Engineer: The target is the molybdopterin synthase sulfur carrier subunit from Alteromonadaceae.

Target sequence: MIKVLFFAQLRETLGTEQCEVELDSCTINELKQQLIQSQPEWQQALTQANLLVAVNQAMANGQTVVKAGDEVALFPPVTGG

Starting binder sequence: QYGAGLSDASAMREFRIMSKVQKQYYRQEGKSDSDLVQQIKNLILEGREVFRRVSDEVRRIIREIFPKLAKELIDFFDSLQ

Co-folded model of the target and the binder:
């Protein structure tokens, strides 16, 4: 199980704080596609430009490989507002 | 509102992770400390209601993650109290 956390405005937009994905290994980009496949309404939020990614509390990107037991946090960049 | 409905512990974990990632992101992009300070101020402002309840922990996290910028960020945070 890969644990996915949704922070800040992304949590509000998706209506949930977290979910789990049953995959042995994948990139963050592949993880996003799996999430969209399961929840098509999440496509706009998960494909937004400059979405920030953390893996096990460290900065990551779309090409970072994650595996079962990893924790992924996704959140939009904070803008002045 | 940022952090509405989150436990204090969850909100602090989220703030810590987002702050660490934003710092790394700004360093990778070659952005100035001034730009980073503004970004973190925006994060603090968006979460101010939750952060008021756990203000000592917020200050501790700021000193840990942003030692050179801590005075400015903490002064800003304190101005919101």
């Amino acid at each position: 199980m890969i644990k996915v956390l949704f922070f800040a405005q992304l949590r509000e937009t998706l209506g949930t704080e977290q979910c789990e994905v049953e995959l042995d290994s994948c990139t963050i980009n592949e993880l996003k596609q799996q999430l969209i496949q399961s929840q098509p309404e999440w496509q706009q939020a998960l494909t937004q430009a400059n979405l920030l990614v953390a893996v096990n509390q460290a900065m990551a990107n779309g090409q970072t490989v994650v595996k079962a037991g990893d924790e992924v946090a996704l959140f939009p960049p904070v803008t002045g507002g | 509102q940022y952090g509405a409905g989150l436990s204090d512990a969850s909100a602090m974990r989220e703030f810590r992770i987002m702050s660490k990632v934003q710092k790394q992101y700004y360093r990778q992009e070659g952005k100035s400390d001034s730009d980073l300070v503004q970004q973190i101020k925006n994060l603090i402002l968006e979460g101010r209601e939750v952060f008021r309840r756990v203000s000592d922990e917020v200050r501790r996290i700021i000193r840990e993650i942003f030692p050179k910028l801590a005075k400015e960020l903490i002064d800003f945070f304190d101005s919101l109290q």

Analyst: Every structure and binding outcome here is a computed prediction, not a measurement.

Engineer: Does the binder gain or lose affinity with S10A and E64K?

Analyst: Neither; predicted affinity is about the same. Binder positions 10, in helix 1, and 64, in helix 3, make no lasting contact with the target before or after. The starting sequence remains the working design.

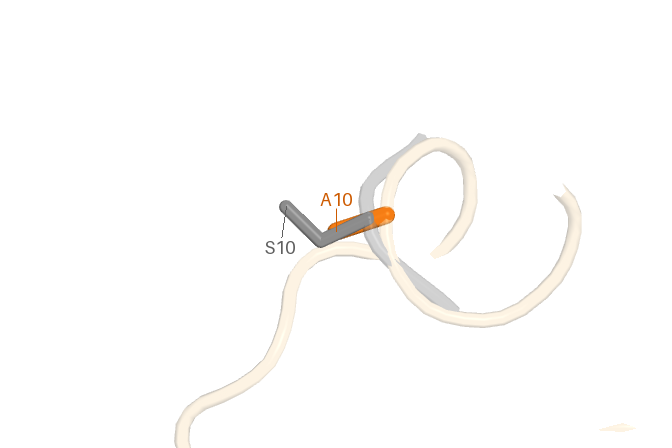
S10A, with the old side chain gray and the new one orange; target residues, blue in close-ups, are too distant to appear here. Each close-up shows one of several predicted models, with close polar atoms joined by dashes; the description keeps to bonds found in a majority of the models.

Engineer: Can I order Y25F without worrying about losing binding?

Analyst: Yes, binding is predicted to hold steady. Either ring at this helix 1 position rests against target Leu52 and Met59, so the hydroxyl seems to add little. The working design keeps Tyr25.

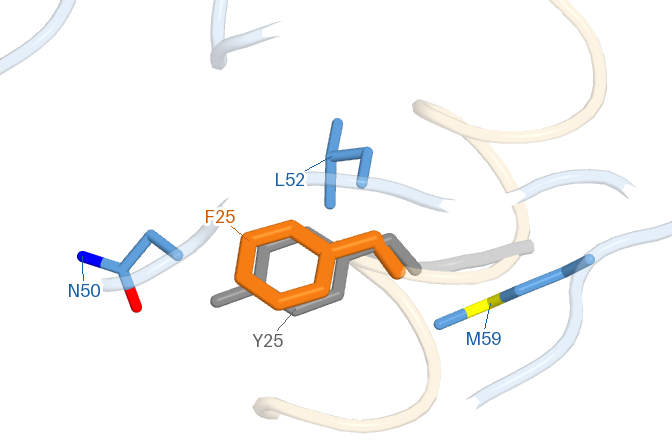
Y25F beside target Asn50, Leu52 and Met59.

Engineer: Would you expect M18R to destabilise the complex?

Analyst: No, the complex is predicted to be far more stable. In helix 1, Arg18 keeps methionine's contacts with target Phe7 and Phe75, though not Ala8. Elsewhere, binder Ile17 reaches target Phe75, and binder Gln22 and Asn42 gain hydrogen bonds to the backbone of target Val78 and Thr79, respectively. Arginine's long side chain can lie against aromatic rings, and may seat the binder so that it grips the target's C-terminal tail better. M18R enters the working design.

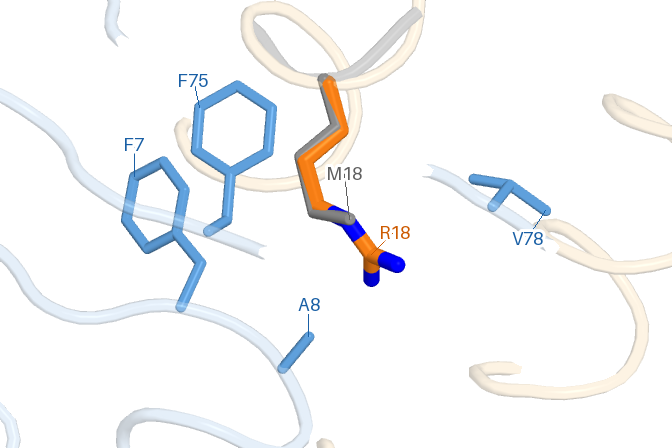
M18R with target Phe7, Ala8, Phe75 and Val78.

Engineer: How's binding affected by S55R with E64K?

Analyst: Positively, in the prediction, and both are carried forward. These helix 3 positions stay off the target before and after, so contacts don't explain the gain. E64K appeared earlier in a neutral pair, but neither replacement has been isolated.

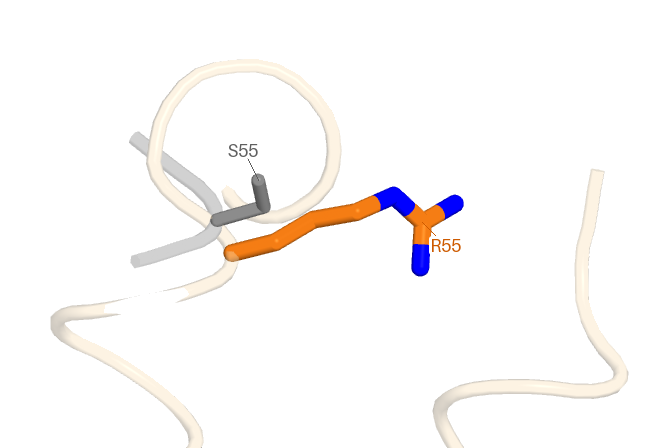
S55R, with no target residue near enough to draw.

Engineer: Does E49A weaken or strengthen the association?

Analyst: It is predicted to weaken it, so Glu49 stays. Neither residue at this helix 2 position engages the target. Binder Gln38 loses its contact with target Gly81, which hints at an indirect effect, but the cause is unclear.

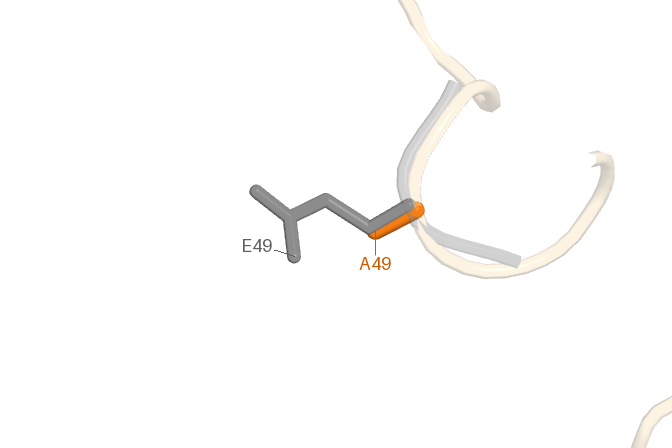
E49A, with no target residue within drawing range.

Engineer: Does the E14A design gain or lose affinity?

Analyst: It loses a great deal of predicted affinity. Binder Glu14, in helix 1, lies against target Phe7, hydrogen bonds to the backbone of target Ala8 and forms a salt bridge with target Arg11. Alanine's side chain can supply neither polar interaction, and the binder can no longer be placed reliably. Glu14 looks like an anchor, and it stays.

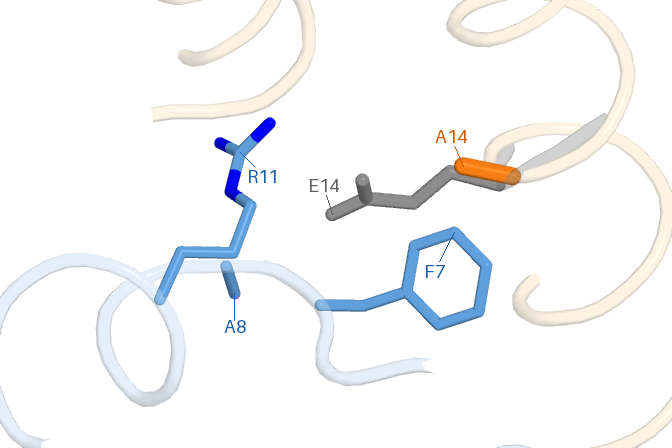
E14A with target Phe7, Ala8 and Arg11.

Engineer: Can I order R16K, Y25W and L43A together without losing binding?

Analyst: No, predicted binding drops sharply. In helix 1, binder position 16 still only grazes target Gln57, while Trp25 adds target Asn50 to tyrosine's contacts with Leu52, Met59 and Pro77. In helix 2, Ala43 still meets target Val78. However, binder Ile17 loses target Phe75, and binder Gln38 loses target Gly81. The larger ring may shift the binder, or alanine may cover the valine too thinly; this design can't separate them. None is kept.

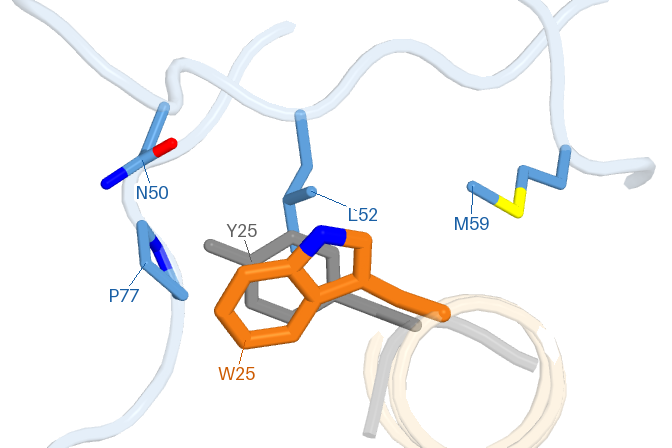
Y25W among target Asn50, Leu52, Met59 and Pro77.

Engineer: Would you expect I17Y with Q39E to destabilise the complex?

Analyst: Yes, the prediction is a much less stable complex. In helix 1, Tyr17 keeps target Phe7 and Gln57, trades Phe75 for Ala54, Glu71 and Ala73, and hydrogen bonds to that glutamate. In helix 2, Glu39 keeps target Val78 but loses glutamine's packing and backbone hydrogen bond with Gly80. Binder Gln38 and Asn42 also let go of the tail. Those losses may outweigh the new contacts, though neither replacement can be blamed alone. Both are dropped.

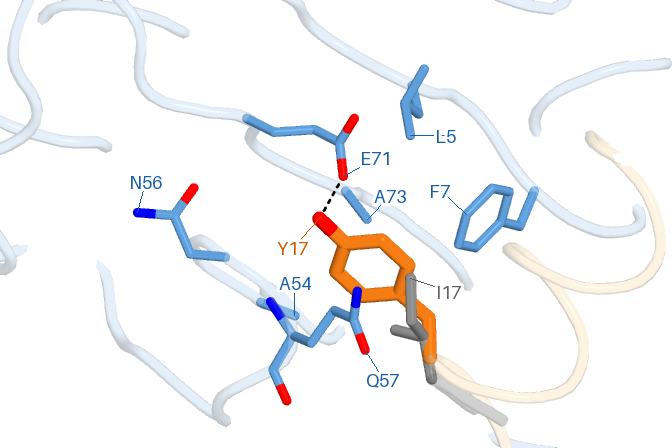
I17Y with target residues including Phe7, Ala54, Gln57, Glu71 and Ala73.

Engineer: How's binding affected by Y25V?

Analyst: Negatively, as modelled. Binder Tyr25 spans target Leu52, Met59 and Pro77, whereas valine reaches only Met59. Binder Gln39 also loses its hydrogen bond to target Gly80. Since phenylalanine was tolerated, this hydrophobic patch probably needs the reach of a ring. Tyr25 stays.

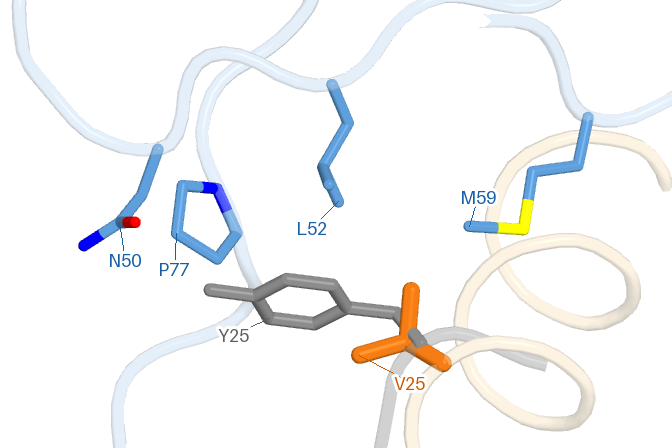
Y25V facing target Asn50, Leu52, Met59 and Pro77.

Engineer: Do Q38N and L43A weaken or strengthen the association?

Analyst: They are predicted to weaken it greatly. Both shorten helix 2 side chains, and position 38 loses target Gly81 while position 43 loses target Val78. Binder Ile17 and Tyr25 also part from target Phe75 and Pro77, and binder Gln39 loses its bond to target Gly80. Loosening the tail may unsettle the wider interface. L43A has now appeared in two much weaker designs, but never alone. The working design is unchanged.

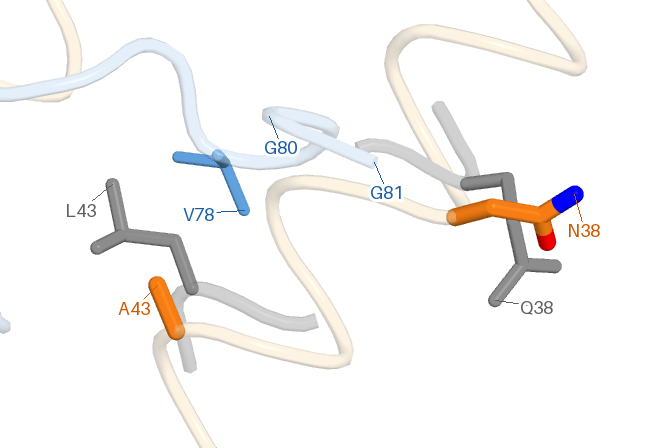
Q38N and L43A with target Val78, Gly80 and Gly81.

Engineer: Does Q22L gain or lose affinity against the working design?

Analyst: It loses predicted affinity. Binder Gln22, in helix 1, both packs against target Val78 and hydrogen bonds to its backbone. Leucine lacks the amide for that bond and only brushes the valine. Binder Ile17, Tyr25 and Gln38 lose target Phe75, Pro77 and Gly81, respectively. A hydrophobic target residue can evidently favor a polar partner when its backbone is available. Gln22 stays.

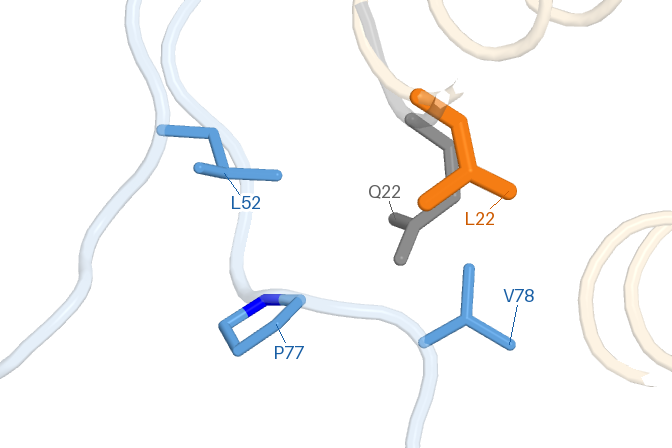
Q22L near target Leu52, Pro77 and Val78.

Engineer: Can I order Q38Y without worrying about binding?

Analyst: No, binding is expected to drop. On helix 2, glutamine touches the target's last residue, Gly81, while tyrosine lies against Gly80 instead. Glycines offer a large ring little to pack against, though this small shift doesn't clearly explain the loss. Gln38 is retained.

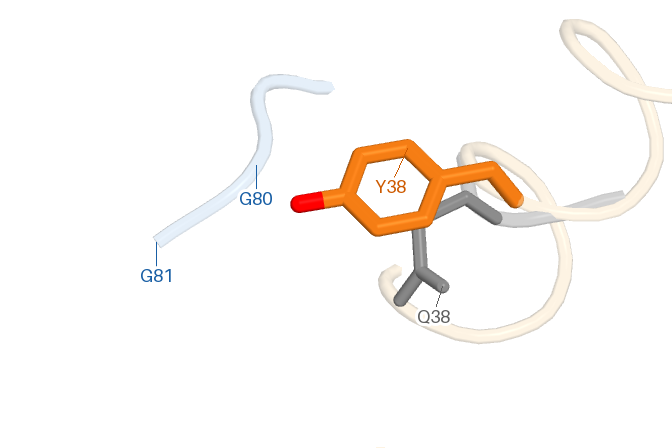
Q38Y beside target Gly80 and Gly81.

Engineer: Would you expect Y2S, G3F and Q39A to destabilise the complex?

Analyst: No, the modelled complex is stabilised. In the binder's opening loop, Tyr2 only skimmed target Arg11, whereas Ser2 forms a backbone hydrogen bond with it and touches target Ala8. Phe3 brushes that arginine, which Gly3 did not, and binder Leu6 settles against it, while binder Gln1 loses its backbone bond there.

In helix 2, Ala39 gives up the hydrogen bond to target Gly80 and only grazes that residue and Val78. Binder Gln38 now meets target Gly80, and binder Arg18 gains target Ala8. A better seated loop could explain the gain, but no single replacement can be credited. All three join the working design.

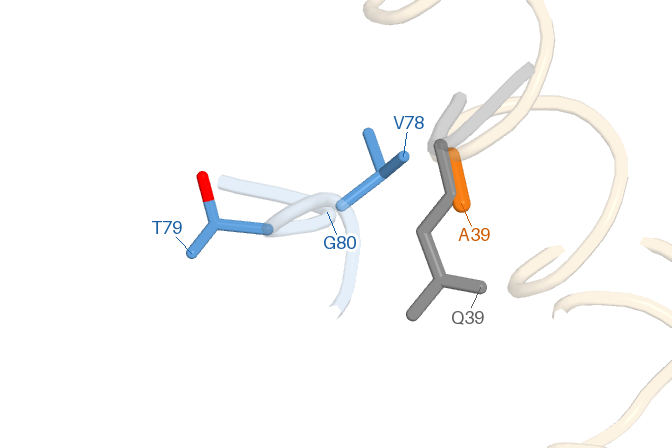
Q39A with target Val78, Thr79 and Gly80.

Engineer: How's binding affected by Q22V?

Analyst: Very negatively, by prediction. Valine loses both the packing and the backbone hydrogen bond with target Val78, and binder Ile17, Tyr25 and Gln38 come away from target Phe75, Pro77 and Gly80. Together with Q22L, this suggests that position 22 needs both glutamine's amide and its length. Gln22 stays.

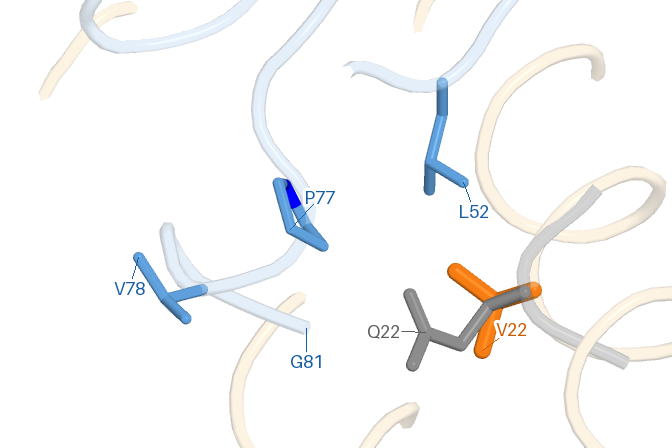
Q22V with target Leu52, Pro77, Val78 and Gly81.

Engineer: Do R18V, N42E and L43I weaken or strengthen the association?

Analyst: They weaken it in the prediction. Binder Val18 keeps target Phe7 and Phe75 but loses Ala8. In helix 2, Glu42 exchanges asparagine's backbone hydrogen bond with target Thr79 for contact with target Val78, which Ile43 still touches. Binder Ala39 closes on that valine too, while binder Gln38 loses target Gly80. Glutamate's charged side chain cannot donate a hydrogen bond as asparagine's can, which may matter, as may the shorter residue 18. None is carried forward.

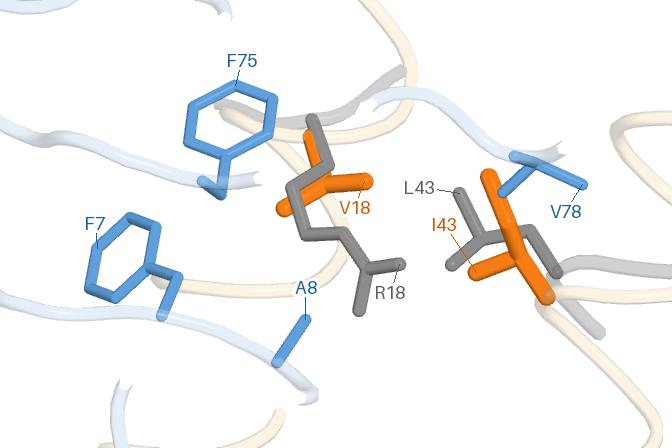
R18V and L43I with target Phe7, Ala8, Phe75 and Val78.

Engineer: Does the design with E14L and Y25F gain or lose affinity?

Analyst: Predicted affinity falls steeply, and no reliable bound arrangement emerges, so new contacts can't be read. Y25F alone was neutral in an earlier background, which points toward E14L. Like alanine, leucine cannot reproduce binder Glu14's bonds to target Ala8 and Arg11, and hydrophobic bulk appears to be no substitute. Neither is kept.

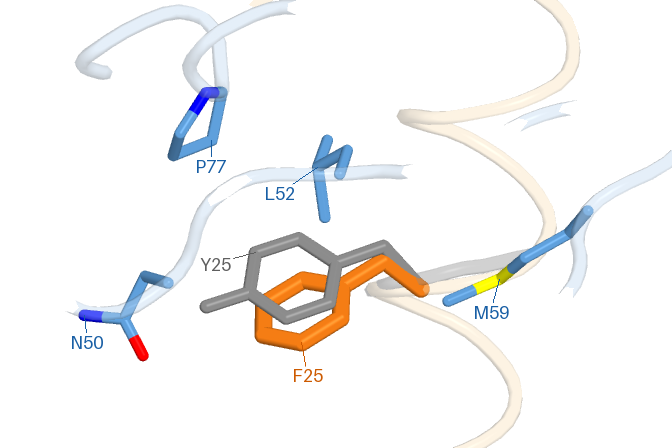
Y25F, laid onto the earlier design's pose, with target Asn50, Leu52, Met59 and Pro77.

Engineer: Can I order A39E without losing binding?

Analyst: No, computed binding drops. Binder Ala39 only skims target Val78 and Gly80, while glutamate packs against target Val78 and Thr79, so more contact doesn't help here. A negative charge may be costly beside the valine and near the target's terminal carboxylate. That fits the earlier design containing Q39E, but remains an inference. Ala39 stays.

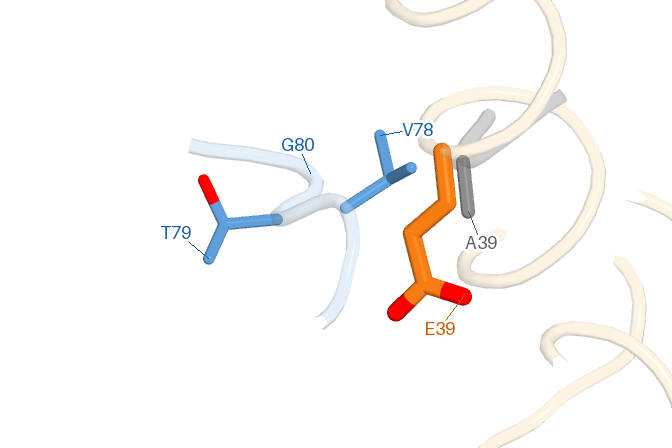
A39E beside target Val78, Thr79 and Gly80.

Engineer: Would you expect S2N, L43N and V50I to destabilise the complex?

Analyst: Yes, a large loss of stability is predicted. Binder Asn2 preserves serine's contacts with target Ala8 and Arg11, and position 50, in helix 2, stays off the target. Binder Asn43 loses target Val78, binder Gln22 loses its hydrogen bond there, and binder Ile17 and Gln38 lose target Phe75 and Gly80. Putting a polar residue in place of leucine against the valine is a plausible cause, though it isn't isolated. All three are dropped.

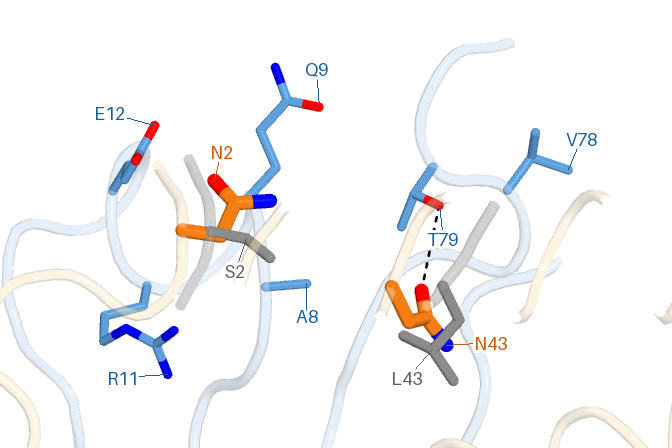
S2N and L43N with target residues including Ala8, Arg11, Val78 and Thr79.

Engineer: Which design comes out best overall?

Analyst: The one carrying Y2S, G3F, M18R, Q39A, S55R and E64K. It is predicted to bind far better than the start, with a confidently modelled interface.

Its sequence: QSFAGLSDASAMREFRIRSKVQKQYYRQEGKSDSDLVQAIKNLILEGREVFRRVRDEVRRIIRKIFPKLAKELIDFFDSLQ

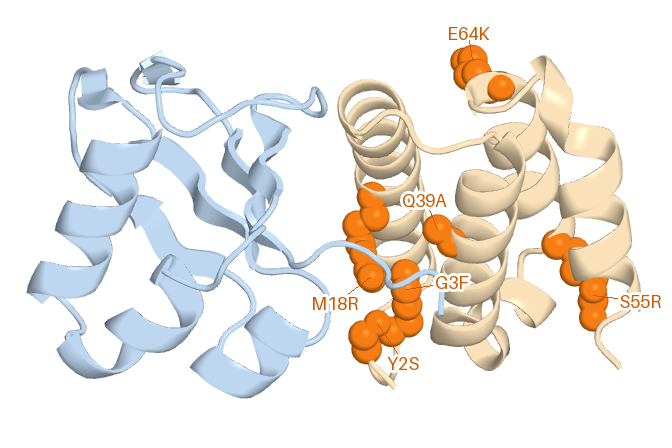
The whole final complex, with the target pale blue, the binder pale orange and side chains that differ from the start as orange spheres.

Engineer: What does this target want from a binder?

Analyst: The predictions favor a helix anchored by glutamate at binder position 14, pairing with target Arg11 and the Ala8 backbone. Binder Ile17 and Arg18 cover target Phe7 and Phe75, with arginine strongly preferred to methionine. Binder Val21 and a tyrosine or phenylalanine at 25 cover target Leu52 and Met59. Binder Arg13 pairs with target Glu71, although neither it nor Val21 was varied.

They also favor holding the target's tail, with amides at binder positions 22 and 42 bonding to the backbone of target Val78 and Thr79, leucine at 43 against that valine, and glutamine at 38 by the terminal glycines. The preferences at 17, 42 and 43, like that for the opening loop with Ser2, rest on combined replacements and are less certain.

The predictions argue against nonpolar residues at binder positions 14 and 22, a short side chain at 25, tyrosine at 38 and glutamate at 39, and probably against shrinking Leu43 or making it polar.